Designing a minibinder against a Burkholderiaceae DUF7693 protein

A tryptophan sits in a loop beside a proline on our target, a DUF7693 domain-containing protein from Burkholderiaceae. With a nearby phenylalanine, the pair forms a nonpolar patch in a site rich in acidic side chains.

The target sequence: MSAIQASEIVEVFRQALRGEIAVKVEGDESWDKIYCGDVEFMFGEWRIVVFNDCSEFDYVSSALAPDGREGEFDDWWPGSPVDMLTMEELAAMENLVESLEPEVRA

The starting minibinder, 76 residues long: QSPFERYVHEQMKELMNQLRMLKYYEGISPENNMKVLEIMFMLRKLKKSKKSFEEKLREAEKLKKMADELEKEILQ

In silico complex, binder last:
């Protein structure tokens, strides 16, 4: 099984910014309610875990591709896929994830 | 979270902010950009570690010195 390349995840982020794929937060809490910790998302069919550090989109902790390939933080030495985004793209990603609400389970 | 733990977390966050500013500095050489990323990687590993907050602060101070020296090189 091939390793997930950082550039693949970067393209997924860019597709989300262009509105080409849906982004959902998994779990019960929105991004802005988590002080510090991993937050799991679905970016289209990609499962991507991003570390929230006081609202900053810090690094990708792990990813699961639609084809079953897995990746984690240490695979992308020295930089996270987040580090390949421009400053403007990073700010846009932070705004995008801050707008997400968990699905209601009531 | 104790005041000390908050202080340590704030120091690591300030350092990450500094490193991100350097990473996006216009005209940064590829070599210096790589050095910034390497320090960022070390800081992220430190944040992920189970070290005590006292040890995290000491290690973060070492990374801060590295970042400050790199900043001088980048901004010259």
């Amino acid at each position: 099984m091939s390793a997930i390349q950082a550039s693949e995840i970067v393209e997924v982020f860019r597709q989300a910014l262009r509105g080409e794929i849906a982004v959902k937060v998994e779990g019960d809490e929105s991004w802005d309610k988590i002080y510090c910790g991993d937050v799991e998302f679905m970016f289209g069919e990609w499962r991507i875990v991003v570390f929230n550090d006081c609202s900053e989109f810090d690094y990708v902790s792990s990813a699961l591709a639609p084809d079953g390939r897995e990746g984690e933080f240490d695979d992308w030495w020295p930089g996270s896929p987040v580090d390949m985004l421009t400053m403007e793209e990073l700010a846009a990603m932070e705004n995008l994830v801050e707008s997400l609400e968990p699905e209601v389970r009531a | 979270q104790s005041p000390f733990e908050r202080y340590v977390h704030e120091q690591m966050k300030e350092l990450m902010n500094q490193l991100r500013m350097l990473k996006y500095y216009e005209g940064i050489s590829p070599e210096n950009n790589m050095k910034v990323l390497e320090i960022m990687f070390m800081l992220r590993k430190l944040k992920k570690s189970k070290k005590s907050f006292e040890e995290k602060l000491r290690e973060a101070e070492k990374l801060k010195k590295m970042a400050d020296e790199l900043e001088k090189e980048i901004l010259q």

Every structure and outcome here is computed rather than measured, with each effect reflecting how a predicted interface is rated.

The binder meets the site with two helices. On helix 1, His9 and Lys13 reach the target's Tyr35, Asp53, Cys54 and Glu56, while Arg20, Lys23 and Tyr24 hydrogen bond to the target's backbone. On helix 2, Phe41 covers the target's patch of Phe73, Trp77 and Pro78, and Arg44 forms salt bridges with the target's Asp58 and Asp83. Each variant mutates the best binder so far, called the baseline, and is compared with it.

1. Asn17Arg with Lys23His outperforms the starting design in silico. Asn17 only grazes the target's Glu56, whereas Arg17 forms a salt bridge with it, and the binder's Arg20 gives up its own. His23 meets the target's Asp83 much as lysine did, backbone hydrogen bond included. The new charge pair may help, but neither mutation is tested alone. Both carry forward.

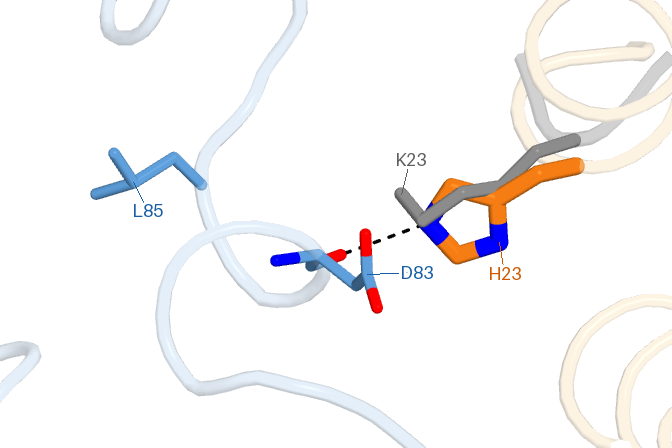
Lys23His beside the target's Asp83 and Leu85, with the old side chain in gray, the new one in orange and target residues in blue. Dashes in these pictures mark polar contacts in a single prediction; some don't hold up in repeat predictions, and the text doesn't count them.

2. Met16Phe, on helix 1, outperforms the baseline in silico and is kept. Methionine hardly reaches the target's Asp58, but the phenylalanine ring rests against it, and the binder's Arg17 now settles against the target's Glu56. A snugger fit along this strand is the likely benefit.

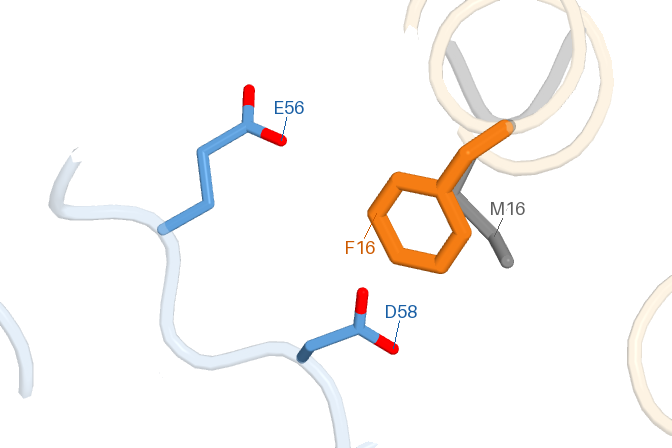
Met16Phe with the target's Glu56 and Asp58.

3. Together, Phe16Tyr, Leu37Phe, Glu38Tyr and Arg44Lys underperform by a wide margin in silico. Tyr16 leaves the target's Asp58 to hydrogen bond with its Asp83, and Lys44 lacks arginine's salt bridge to Asp58. Phe37 loses the target's Pro78, while Tyr38 stays against its Trp77. The binder's Arg20 also loses its hydrogen bonds to the backbone of the target's Phe57 and Asp58. Much of the disruption centers on Asp58, though no single mutation can be blamed.

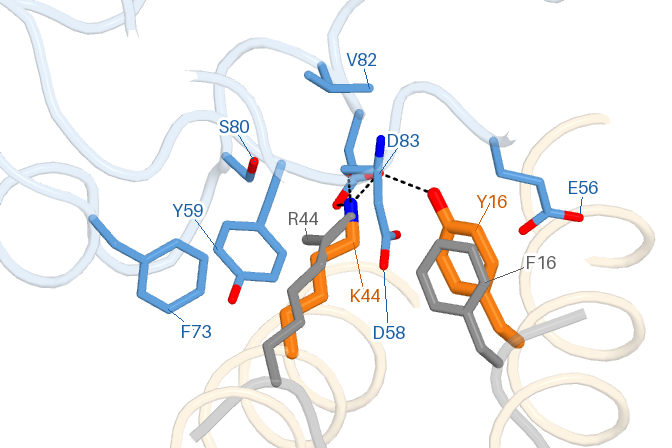
Arg44Lys and Phe16Tyr among the target's Glu56, Asp58, Tyr59, Phe73 and Asp83.

4. The variant carrying Phe16Tyr, Tyr24Phe, Met34Glu and Leu37Ala greatly underperforms in silico. Without a hydroxyl, Phe24 cannot hydrogen bond to the backbone of the target's Leu85. On helix 2, Glu34 lets go of the target's Pro78, and the small Ala37 no longer reaches its Asp83. Tyr16 lies against the target's Glu56 and Asp58, but the binder's Arg20 loses its bond to the Asp58 backbone. These scattered losses probably add up.

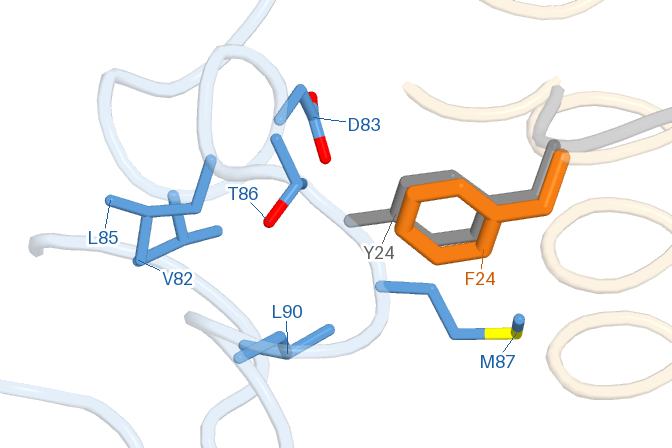
Tyr24Phe near the target's Leu85, Thr86, Met87 and Leu90.

5. Arg6Lys performs on a par with the baseline in silico and is not kept. Early in helix 1, Arg6 merely brushes the target's Tyr35, and lysine finds no lasting partner, so there seems to be little at stake.

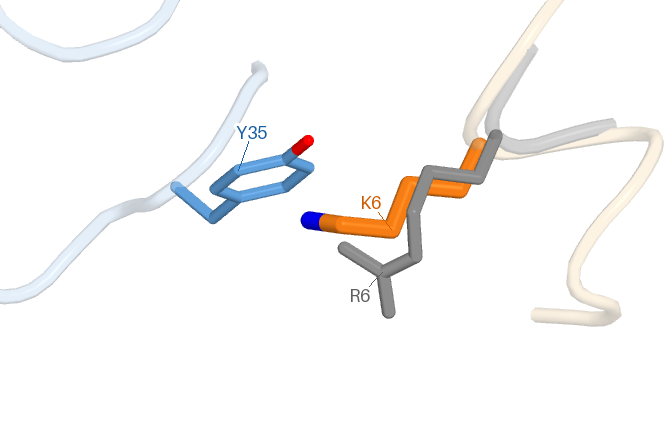
Arg6Lys and the target's Tyr35.

6. With Tyr24Leu and Phe41Tyr, the binder underperforms in silico. Leu24 still touches the target's Met87 but gives up Thr86, Leu90 and the hydrogen bond to the Leu85 backbone. Tyr41 keeps hold of the nonpolar patch and adds a hydrogen bond to the target's Asp74. The contacts point toward position 24 as the cost, although the pairing leaves that unproven.

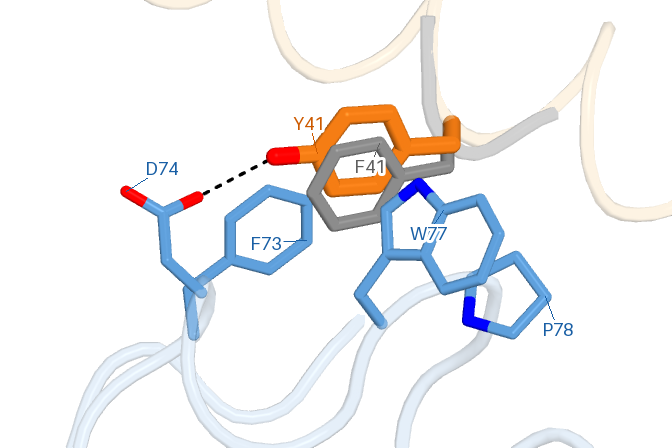
Phe41Tyr with the target's Phe73, Asp74, Trp77 and Pro78.

7. Leu37Ile makes no appreciable difference in silico, so leucine stays. Isoleucine holds on to the target's Pro78 but not its Asp83, and the binder's Glu38 slips off the target's Trp77. Those lost contacts appear to contribute little.

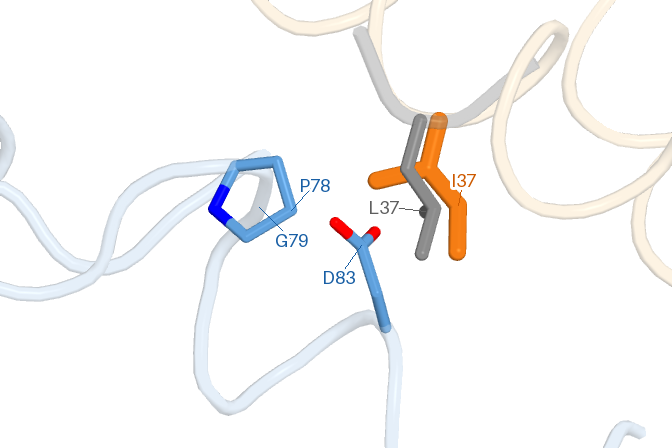
Leu37Ile beside the target's Pro78, Gly79 and Asp83.

8. Combining Phe16Glu, His23Gln, Glu38Asp and Phe41Trp gives a variant that underperforms heavily in silico. Glu16 puts a negative charge close to the target's Asp53 and Asp58, making repulsion a plausible cause, though it is not isolated. Gln23 keeps the backbone hydrogen bond to the target's Asp83 but no longer leans on that residue, and the shorter Asp38 scarcely reaches the target's Trp77. Trp41 spreads across the nonpolar patch and its neighbors.

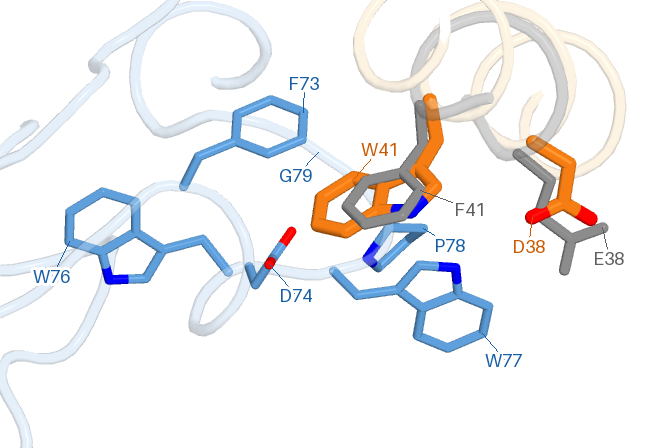
Phe41Trp and Glu38Asp with the target's Phe73, Asp74, Trp76, Trp77 and Pro78.

9. Phe41Trp alone comes out about level in silico, and the baseline is unchanged. The larger ring covers the same target residues as phenylalanine: Phe73, Trp77 and Pro78. The patch seems to accept either ring, which suggests that the drop in variant 8 involves the other mutations.

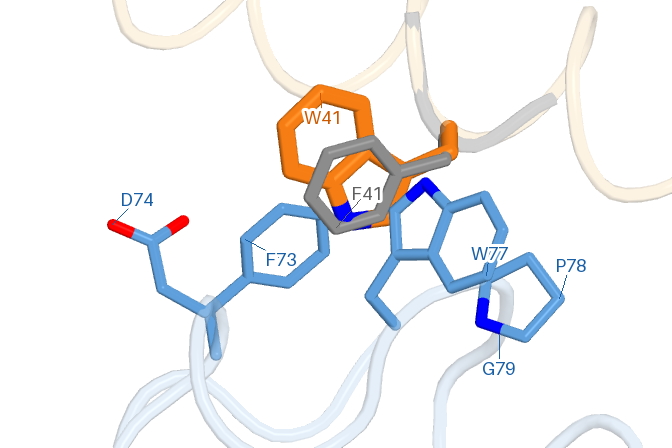
Phe41Trp facing the target's Phe73, Asp74, Trp77 and Pro78.

10. Arg20Lys plus Arg44Lys underperforms sharply in silico. Both charges are preserved, yet Lys20 loses the hydrogen bonds to the backbone of the target's Phe57 and Asp58. Lys44 keeps most of arginine's contacts but drops the salt bridge to the target's Asp58. Arginine's flat guanidinium group can engage several partners at once, and lysine's single amino group appears to be a poor substitute at one or both positions.

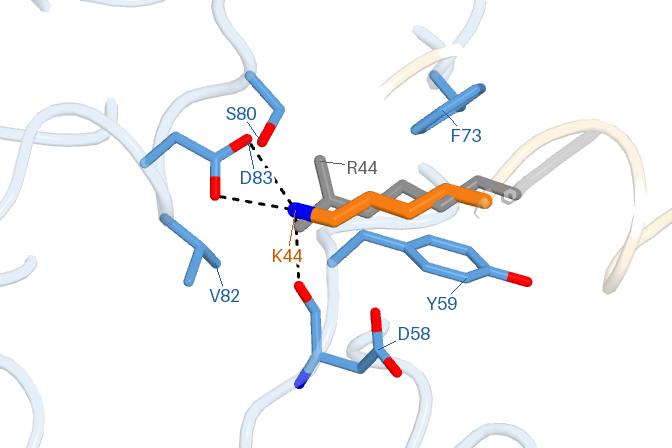
Arg44Lys among the target's Asp58, Tyr59, Phe73 and Asp83.

11. As a set, His9Ile, Lys13Tyr, Phe16Arg and Phe41Trp outperform the baseline in silico, and all four carry forward. Arg16 forms salt bridges with the target's Asp53 and Glu56 while staying against Asp58, a good chemical match for this acidic cluster. Tyr13 keeps lysine's contacts and also touches and hydrogen bonds to the target's Glu56. Ile9 remains on the target's Tyr35 but loses histidine's hydrogen bond to Asp53, and Trp41 extends to the target's Asp74. Since Phe41Trp alone was neutral, the helix 1 mutations probably contribute, in unknown shares.

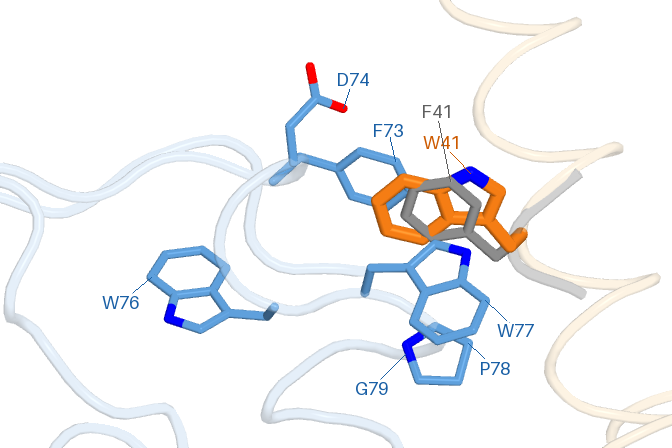
Phe41Trp alongside the target's Phe73, Asp74, Trp76, Trp77 and Pro78.

12. Tyr24Phe underperforms the new baseline in silico. The ring still lies against the target's Thr86 and Met87 and even gains Leu90, while the binder's Arg20 picks up a salt bridge to the target's Glu94. What disappears is the hydroxyl's hydrogen bond to the target's Leu85 backbone. That bond seems to outweigh the gains, consistent with variants 4 and 6.

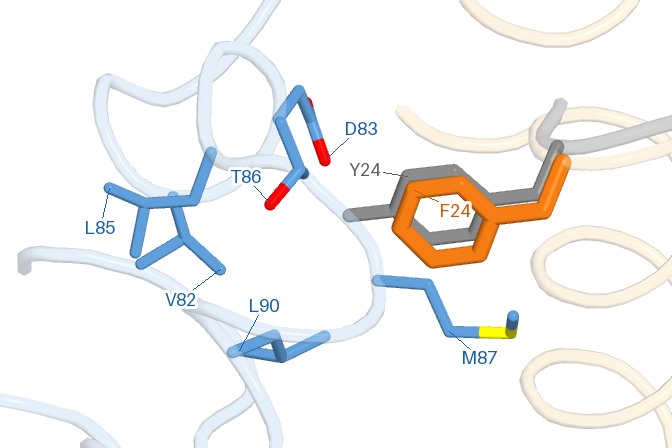
Tyr24Phe with the target's Leu85, Thr86, Met87 and Leu90.

13. On its own, Arg44Val underperforms by a large margin in silico. Valine preserves the nonpolar contacts with the target's Tyr59 and Phe73, but it cannot form the salt bridges to Asp58 and Asp83 or the hydrogen bond to the Asp58 backbone. The binder's Arg16 takes over those partners and abandons its salt bridges with the target's Asp53 and Glu56. One arginine apparently cannot do the work of both.

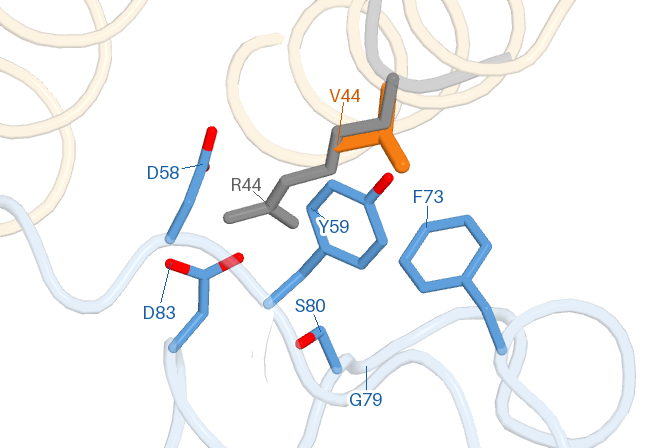
Arg44Val near the target's Asp58, Tyr59, Phe73 and Asp83.

14. A variant with Tyr13Lys, Arg16Met, Trp41Phe and Lys48Arg underperforms in silico. The first three mutations restore starting residues. Met16 has no salt bridges to the target's Asp53 and Glu56, Lys13 hydrogen bonds to the target's Cys54 backbone instead of Glu56, and Phe41 no longer touches the target's Asp74. Arg48 adds a hydrogen bond to the target's Ser61. Losing the charge pairs at position 16 is a reasonable explanation, but the effects cannot be separated.

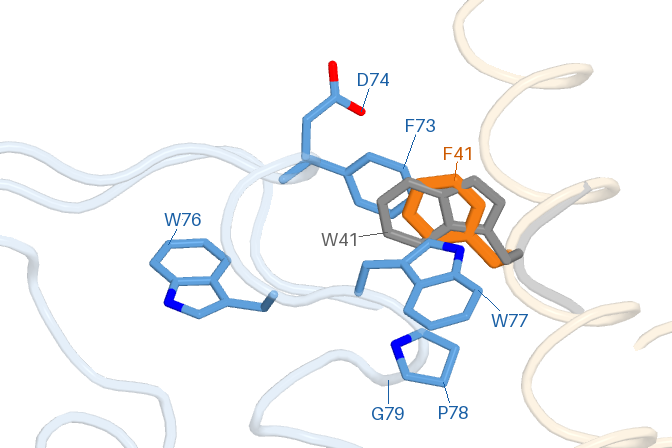
Trp41Phe with the target's Phe73, Asp74, Trp77 and Pro78.

15. With Trp41Ile, the design underperforms in silico. Isoleucine reaches the target's Trp77 and Pro78 but not its Phe73 or Asp74, and the binder's Lys45 loses its salt bridge to Asp74. Given that phenylalanine and tryptophan performed alike, spanning the patch seems to call for the breadth of an aromatic ring.

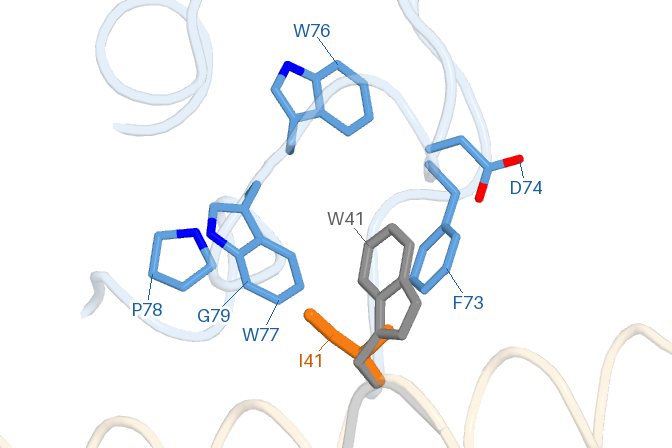
Trp41Ile beside the target's Phe73, Asp74, Trp77 and Pro78.

16. Ile9Val, Tyr13His, Leu37Val and Lys45Glu together underperform severely in silico, and the binder is predicted to sit differently. Position 9 moves from the target's Tyr35 to its Asp83, and His13 lands on the nonpolar patch that helix 2 covered. Val37 and Glu45 make no stable contact with the target. Reversing the charge that paired with the target's Asp74 may encourage the shift, but the contacts do not reveal the trigger.

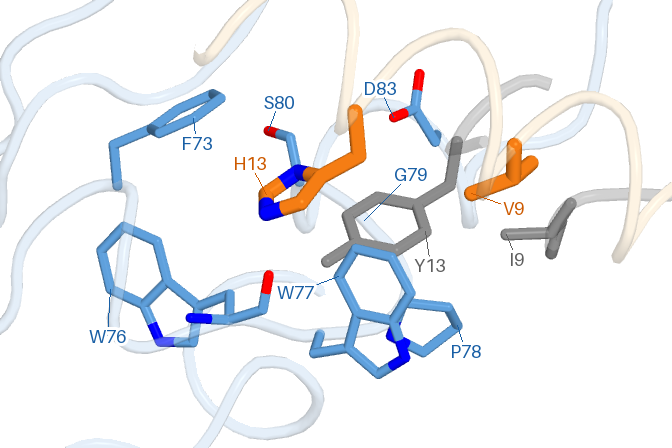
Tyr13His and Ile9Val with the target's Phe73, Trp76, Trp77, Pro78 and Asp83, with the old binder superimposed on the new pose.

The best design overall is variant 11, which far outperforms the start in silico and has a confidently predicted interface. Relative to the start, it carries His9Ile, Lys13Tyr, Met16Arg, Asn17Arg, Lys23His and Phe41Trp.

Its sequence: QSPFERYVIEQMYELRRQLRMLHYYEGISPENNMKVLEIMWMLRKLKKSKKSFEEKLREAEKLKKMADELEKEILQ

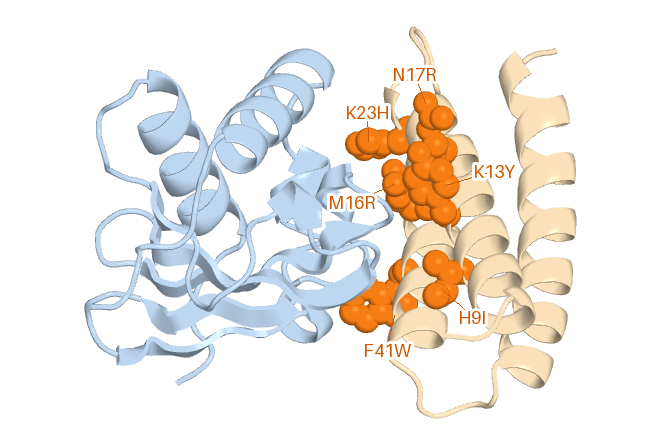
The whole final complex, with the target in pale blue, the binder in pale orange and side chains that differ from the start as orange spheres.

The predictions favor a binder that meets this target's acidic residues with arginine. Binder Arg44 has the clearest support, linking the target's Asp58 and Asp83. Arg20 holds the backbone of the target's Phe57 and Asp58, while Arg16 and Arg17 engage the target's acidic stretch around Glu56, although the evidence for these three comes from combined mutations. The predictions also favor tyrosine at binder position 24, for its hydrogen bond to the target's Leu85 backbone, and phenylalanine or tryptophan at 41, over the nonpolar patch. Tyrosine at 13 is part of the best combination, and positions 6 and 37 tolerate the conservative swaps tried.

The same predictions argue against removing the binder's hydroxyl at 24, the ring at 41 or the arginine at 44. Lysine at 20 or 44 and glutamate at 16 or 45 appear only in combinations that greatly underperform, so it is prudent to keep the arginines and to keep negative charge away from the target's aspartates.